The target is a bacterial DUF488 domain-containing protein.

Target sequence: MIRIKRLYDPAGEEDGYRILVDRLWPRGISKESARIDLWMKEIAPSADLRKWFCHDTAKWEEFTRHYTLELSEKREKLMEIKRLEREHQSVTLLYASKDTVHNQAQVLWQVLTEMAE

Starting binder sequence: QTEEEKKQKRKEDLQWFLDVVEDMIEEFIETLELGAEGMLSPEETIEKLTDLILIFIQALIDYVRAIAAQ

Computed backbone of the complex, before any changes:
């Protein structure tokens, strides 16, 4: 099972292995209290793509397409997430954005769930 | 805890802190560039820079506390 959860929402045992997929460490979160098992900043969108998008939801469809292309070049990291899901029965992708719909974790989740095992 | 485990933990805590700082500096520079290019308003620029400073301060506190606990 692969889940998505906002980092600031309460952690639960059903989360399994918790992976932060933002480039920056989240504001206001201590290392000890974060319950982050892996900070995989390498999987986050490129700086150029993030700057171009700049949270402009009118660009969401194009962002999704470009980020999906970036992820096609990061197959080793995608396979690592799939391995962790197999090892821990569930993985939760953590993101910090306030926008629960238009964030990179949604695109990453889509790519991961469409992958052949 | 053994001396080897303490040494390894110190290296991991330092590496985590350095990763946070490196990413923060990069984002700080990018935010300044966007502000200068007019992609961010002055108010948005100040808000983002302030958030980055707060991220750094928290990471520094966490790191210093981790060292002091050893």
């Amino acid at each position: 099972m692969i889940r998505i959860k906002r980092l600031y929402d309460p952690a639960g045992e059903e989360d399994g292995y918790r992976i932060l997929v933002d480039r920056l460490w989240p504001r206001g979160i201590s290392k000890e209290s974060a319950r982050i098992d892996l900070w995989m900043k390498e999987i986050a969108p490129s700086a150029d793509l993030r700057k171009w998008f700049c949270h402009d939801t009118a660009k969401w469809e194009e962002f999704t397409r470009h980020y999906t292309l970036e992820l096609s070049e990061k197959r080793e990291k995608l396979m690592e997430i799939k391995r962790l899901e197999r090892e821990h029965q569930s993985v939760t992708l953590l993101y910090a954005s306030k926008d629960t719909v238009h964030n990179q974790a949604q695109v990453l989740w889509q790519v991961l769930t469409e992958m052949a095992e | 805890q053994t001396e080897e485990e303490k040494k390894q933990k110190r290296k991991e805590d330092l590496q985590w802190f350095l990763d946070v700082v490196e990413d923060m500096i990069e984002e700080f520079i990018e935010t300044l560039e966007l502000g200068a290019e007019g992609m961010l308003s002055p108010e948005e620029t100040i808000e983002k820079l302030t958030d980055l400073i707060l991220i750094f301060i928290q990471a520094l506190i966490d790191y210093v506390r981790a060292i002091a606990a050893q």

All the structures and binding effects here come from computation, not from measurement.

## Step 1: D23W/L52F

We begin with two replacements in the starting binder, our first template. D23, on helix 1, forms a salt bridge with target K41, and L52, on helix 2, rests against target L24.

The pair scores below the template, so we leave it behind. The prediction cannot place this binder reliably, which leaves no new contacts to read. The larger aromatic side chains may crowd the interface, but we cannot say which is responsible.

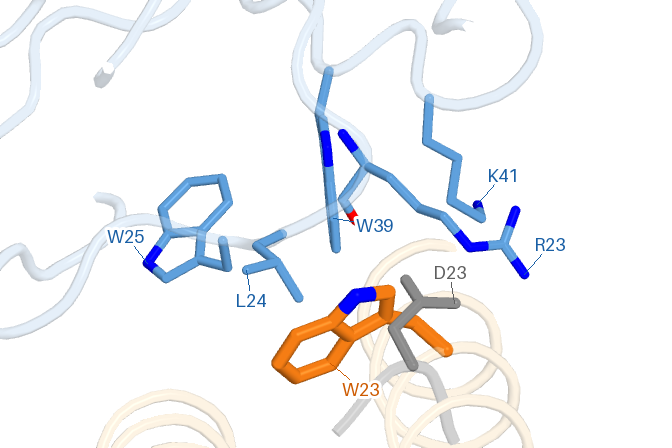
Binder D23W near target R23, L24, W25, W39 and K41, with the old side chain in gray, the new one in orange and target residues in blue. The close-ups each come from a single predicted structure, whose polar contacts are dashed; the text counts only contacts that most of the models share.

## Step 2: E27K/D62L

Binder E27, on helix 1, touches target L24 and pairs with target R50. On helix 2, D62 lies against target S30 and hydrogen-bonds to the backbone of target K31.

With both replaced, the modelled interaction gets weaker, and the template stays. Again, there is no trustworthy bound structure. A lysine facing target R50 would plausibly turn attraction into repulsion, though leucine's inability to make a side-chain hydrogen bond could matter too.

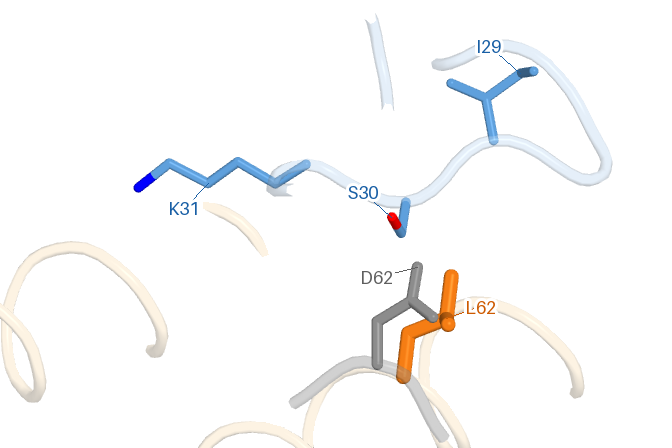
Binder D62L beside target I29, S30 and K31.

## Step 3: L34Y

Now take a single replacement, late in helix 1, where the binder's L34 leans on target K51.

Tyrosine scores about level with the template, and we keep leucine. The new residue still touches target K51, hydrogen-bonds to its backbone and reaches target C54. Those look like useful additions, so the contacts don't explain the tie.

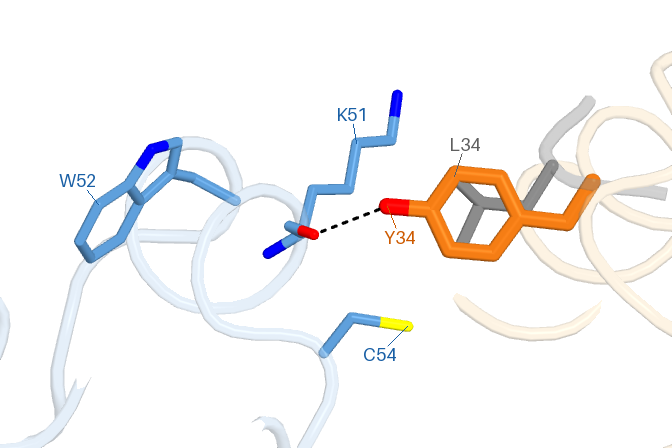
Binder L34Y with target K51, W52 and C54.

## Step 4: E30I

One turn back along that helix, E30 makes a salt bridge with target R50 and lies against target K51. Isoleucine removes its charge.

This design scores above the template and takes its place. I30 sits against target A47 and K51. Notice the neighbours as well: binder E26 now touches target A47 and pairs with R50, while binder E37 pairs with target K51. A likely reading is that the site prefers a nonpolar side chain, with nearby acids looking after the charges.

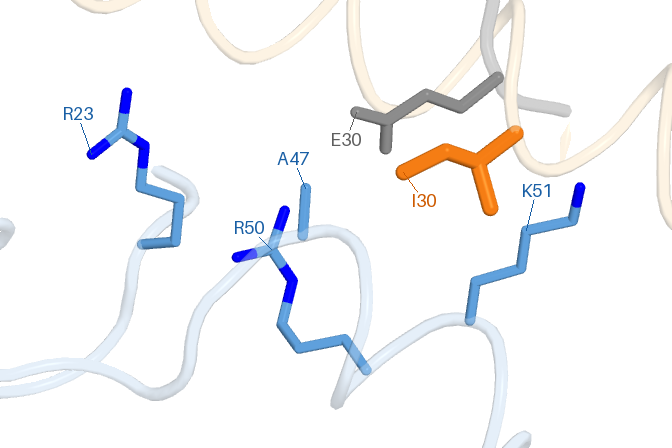
Binder E30I among target R23, A47, R50 and K51.

## Step 5: D13W/Q58E

Here each binder helix gets a replacement. D13, on the first, forms a salt bridge with target K31, and Q58, on the second, contacts target S30.

The modelled interaction gets much stronger, and both replacements join the template. W13 lies against target K31 and E32. E58 forms a salt bridge with target R27 and a hydrogen bond to the backbone of target G28. Elsewhere, binder L54 settles against target R27, and binder K9 is no longer near the like charge of target K31. The broad ring probably covers the carbon stems of the two charged residues while the acid secures the loop, but we cannot divide the credit.

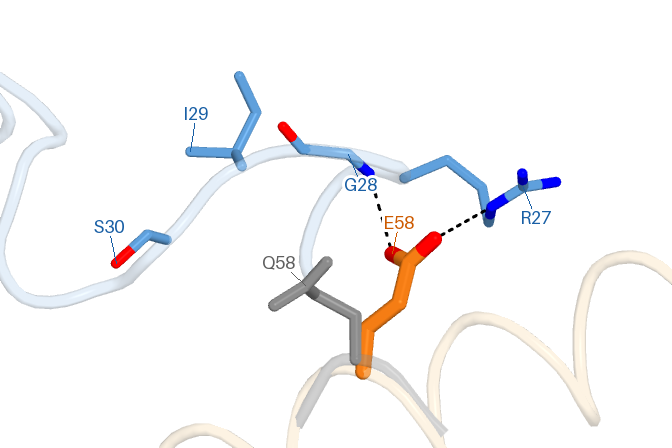
Binder Q58E alongside target R27, G28, I29 and S30.

## Step 6: E26R

This step reverses a charge on helix 1. The binder's E26 currently pairs with target R23 and R50 and touches target A47.

The variant scores below the template, so glutamate remains. Arginine keeps the contact with A47, but both salt bridges disappear and its positive charge sits near target R23. Trading attraction for repulsion is the probable cost.

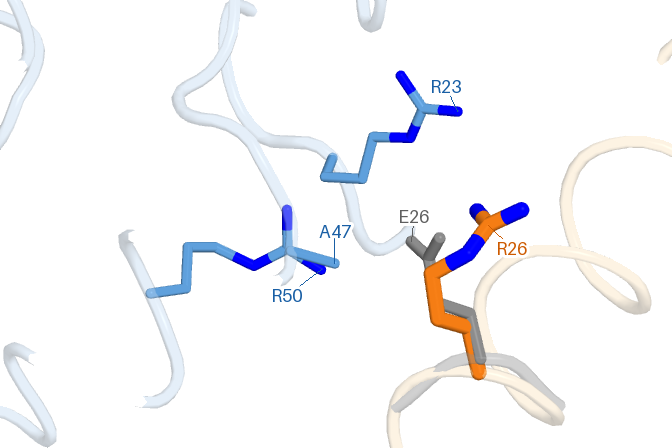
Binder E26R with target R23, A47 and R50.

## Step 7: I30T

Back at binder position 30, isoleucine touches target A47 and K51. Threonine is similarly branched, but smaller and more polar.

We get a weaker modelled interaction and retain isoleucine. T30 reaches target K51 but loses A47, which suggests that covering the alanine with a nonpolar group is part of this position's job.

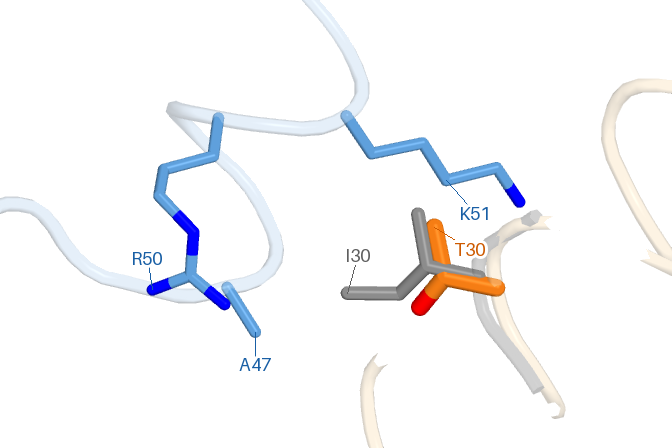
Binder I30T near target A47, R50 and K51.

## Step 8: L34E

In the present template, L34 rests against both K51 and C54 of the target. The replacement puts an acid next to that lysine.

Glutamate scores below leucine and is not carried forward. It touches target K51 without forming a salt bridge, and it loses C54. Binder E26 also gives up its bridge to target R50. Those losses may account for the drop, since the added charge finds no partner to offset them.

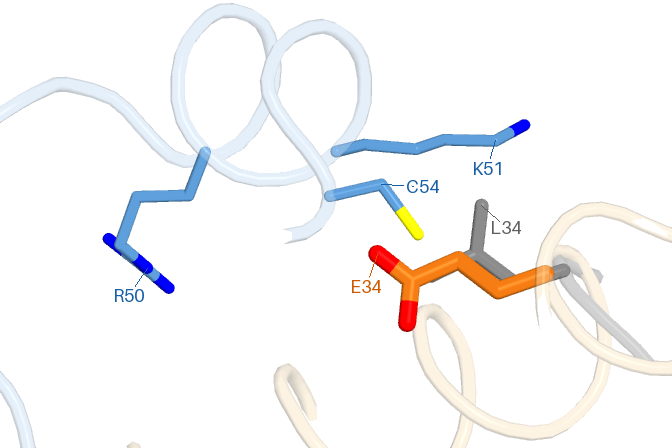
Binder L34E beside target R50, K51 and C54.

## Step 9: I55R

Over on helix 2, the binder's I55 lies against target R27. Here it becomes an arginine itself.

The modelled interaction weakens, leaving the template as it is. R55 still touches target R27 and adds a hydrogen bond to the backbone of target W25, but binder L52 loses contact with target L24. The new bond probably cannot pay for disturbed packing and a positive charge brought up to another arginine.

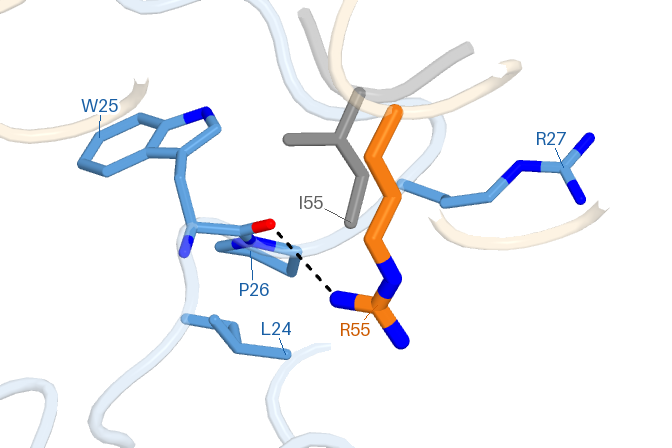
Binder I55R with target L24, W25, P26 and R27.

## Step 10: I30Q/L54A

Two nonpolar binder residues change together: I30, which contacts target A47 and K51, and L54 on helix 2, which contacts target R27.

This pair scores below the template and is set aside. Q30 touches target K51 and hydrogen-bonds to the backbone of target A47, while A54 still reaches target R27. However, binder E26 loses target A47 and R50, and binder L34 loses target C54. That fits a preference for isoleucine at position 30, although the shorter side chain at 54 may contribute.

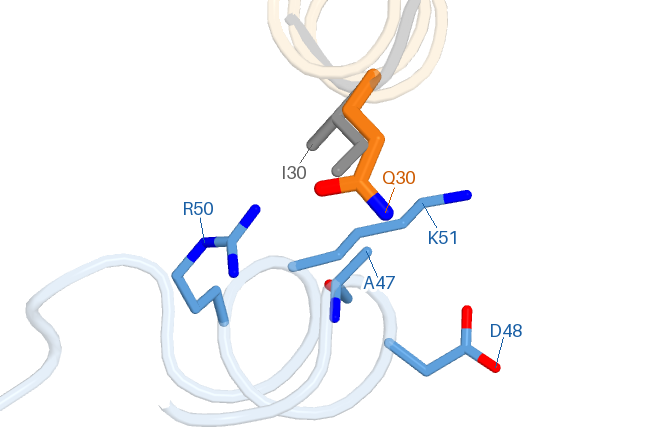
Binder I30Q among target A47, D48, R50 and K51.

## Step 11: I46R

Next comes binder I46, early in helix 2, which has no lasting contact with the target.

The modelled interaction is essentially unchanged, and so we keep the template. Arginine finds no stable partner either, presumably because this position lies outside the interface.

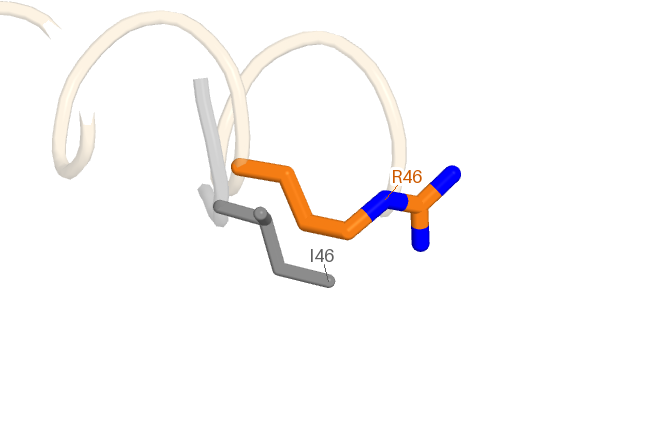
Binder I46R, with no target residue near enough to be drawn.

## Step 12: D23S

We return to binder D23, this time with serine. In the current template, the aspartate lies against target R23 and K41 and forms salt bridges with both.

Serine scores above it, giving us a new template. S23 hydrogen-bonds to target K41 and to the backbone of target R23, and it nestles against R23 and L24. The old salt bridges go, as does one between binder D19 and target K41. A small polar group apparently fits here well enough to outweigh those losses. That would agree with crowding by tryptophan in step 1, though that replacement was not tested alone.

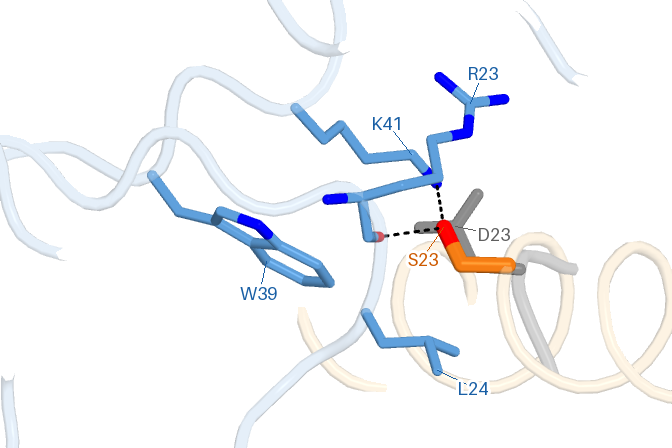
Binder D23S near target R23, L24, W39 and K41.

## Step 13: E12D

This replacement shortens an acid on helix 1, where the binder's E12 only grazes target K31.

The two designs score about the same, and E12 stays. Aspartate makes equally faint contact with that lysine, so the length of this side chain seems to matter little.

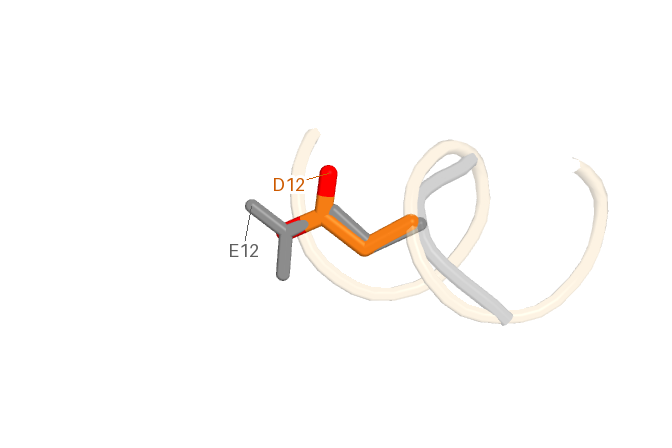
Binder E12D, with no target residue close enough to appear.

## Step 14: E27G/D62P

Consider again the binder acids from step 2. E27 touches target L24 and pairs with target R50, while D62 rests on target S30.

With glycine and proline, the modelled interaction gets weaker, and neither is kept. G27 has no persistent contact, and P62 merely brushes target E32. Binder W13 loses target E32, and binder D19 and S23 lose their hydrogen bonds to target K41. Both new residues tend to destabilize helices, which might explain such widespread losses, but their effects are not separated.

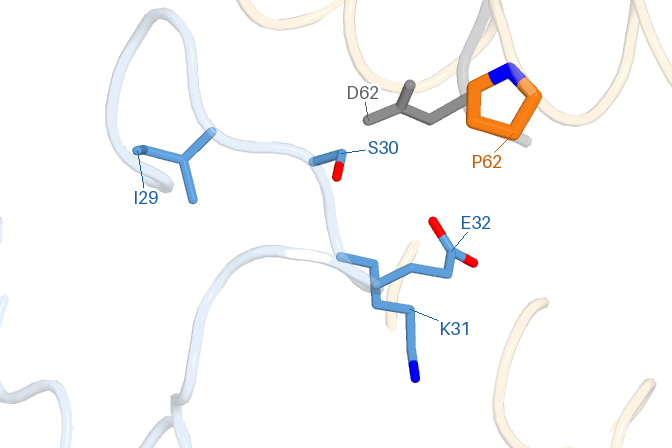
Binder D62P alongside target I29, S30, K31 and E32.

## Step 15: L34N/L54E

Now two binder leucines turn polar. L34 lies against target K51 and C54, and L54 against target R27.

The result scores on a par with the template, which we retain. N34 hydrogen-bonds to the backbone of target K51 and still touches C54, as binder M39 now does. E54 forms a salt bridge with target R27, but binder E58 loses its own. The arginine may simply have changed partners, for no net gain.

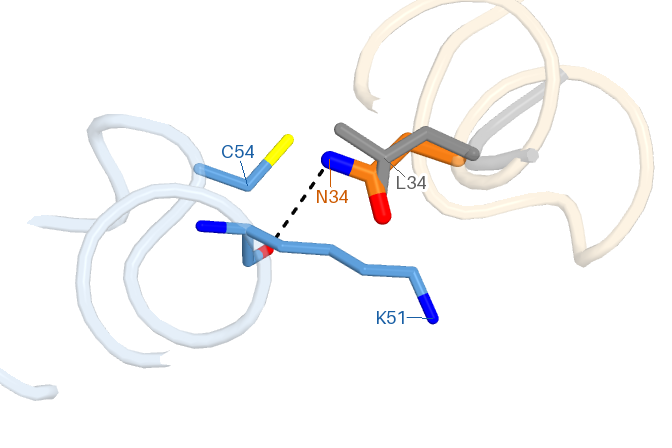
Binder L34N beside target K51 and C54.

## Step 16: D51W

On helix 2, the binder's D51 both rests against target R27 and forms a salt bridge with it. Tryptophan offers a large ring and no charge.

The modelled interaction holds about steady, and aspartate stays. W51 lies against target R27 without the bridge, and binder E58 gains packing against the same arginine. Added surface contact plausibly makes up for the lost charge pair.

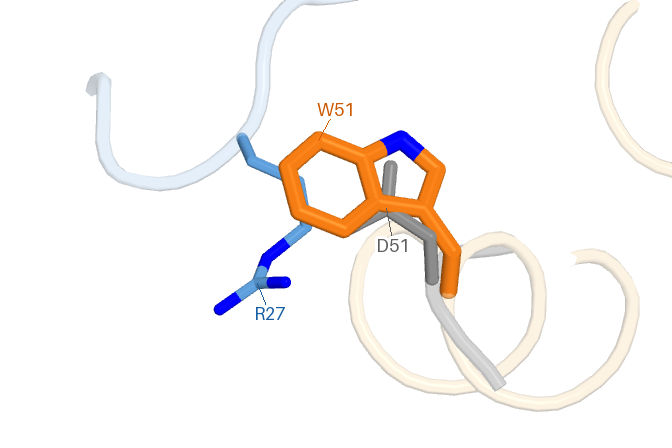
Binder D51W with target R27.

## What this target wants from a binder

The best design in this ranked series is the template from step 12, carrying D13W/D23S/E30I/Q58E. It scores far above the starting binder, and its interface is predicted with confidence.

Final binder sequence: QTEEEKKQKRKEWLQWFLDVVESMIEEFIITLELGAEGMLSPEETIEKLTDLILIFIEALIDYVRAIAAQ

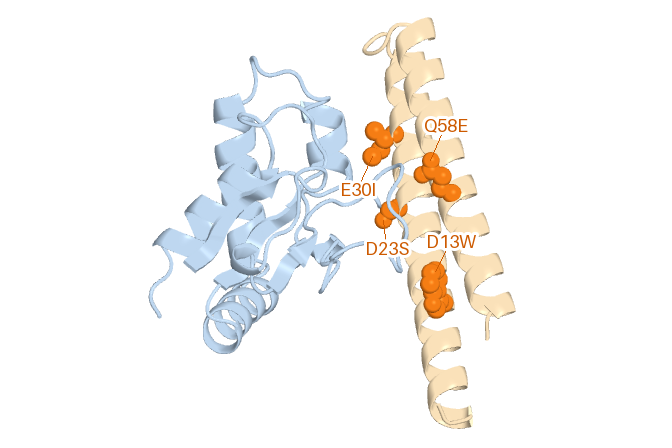
The whole final complex, with the target in pale blue, the binder in pale orange and side chains that differ from the start as orange spheres.

So what should you take away? Along binder helix 1, the predictions favor an aromatic and nonpolar patch, with W13 on target K31 and E32, and W16 and V20 on target W25 and W39. Remember that W13 is tested only together with E58, and the other two are never varied. Binder position 23 does best with a small hydrogen-bonding serine, and position 30 with an isoleucine covering target A47 and K51. Position 34 accepts leucine or tyrosine, and asparagine in the pair tested.

Because this target surface is rich in positive charge, the predictions also favor well-placed acids. Binder E26 and E27 meet target R50, E26 also meets target R23, E22 pairs with target K41, and E33 and E37 pair with target K51. On helix 2, L52 covers target L24, while D51, L54, I55 and E58 surround target R27 with charge and packing, where some exchanges are tolerated.

The predictions argue against arginine at binder positions 26 and 55, polar residues at 30 and glutamate at 34. With less certainty, since the replacements come in pairs, they discourage bulky rings at 23 and 52, and lysine or glycine at 27 combined with leucine or proline at 62. Above all, they favor side chains that fit their own site, even when that means giving up a salt bridge.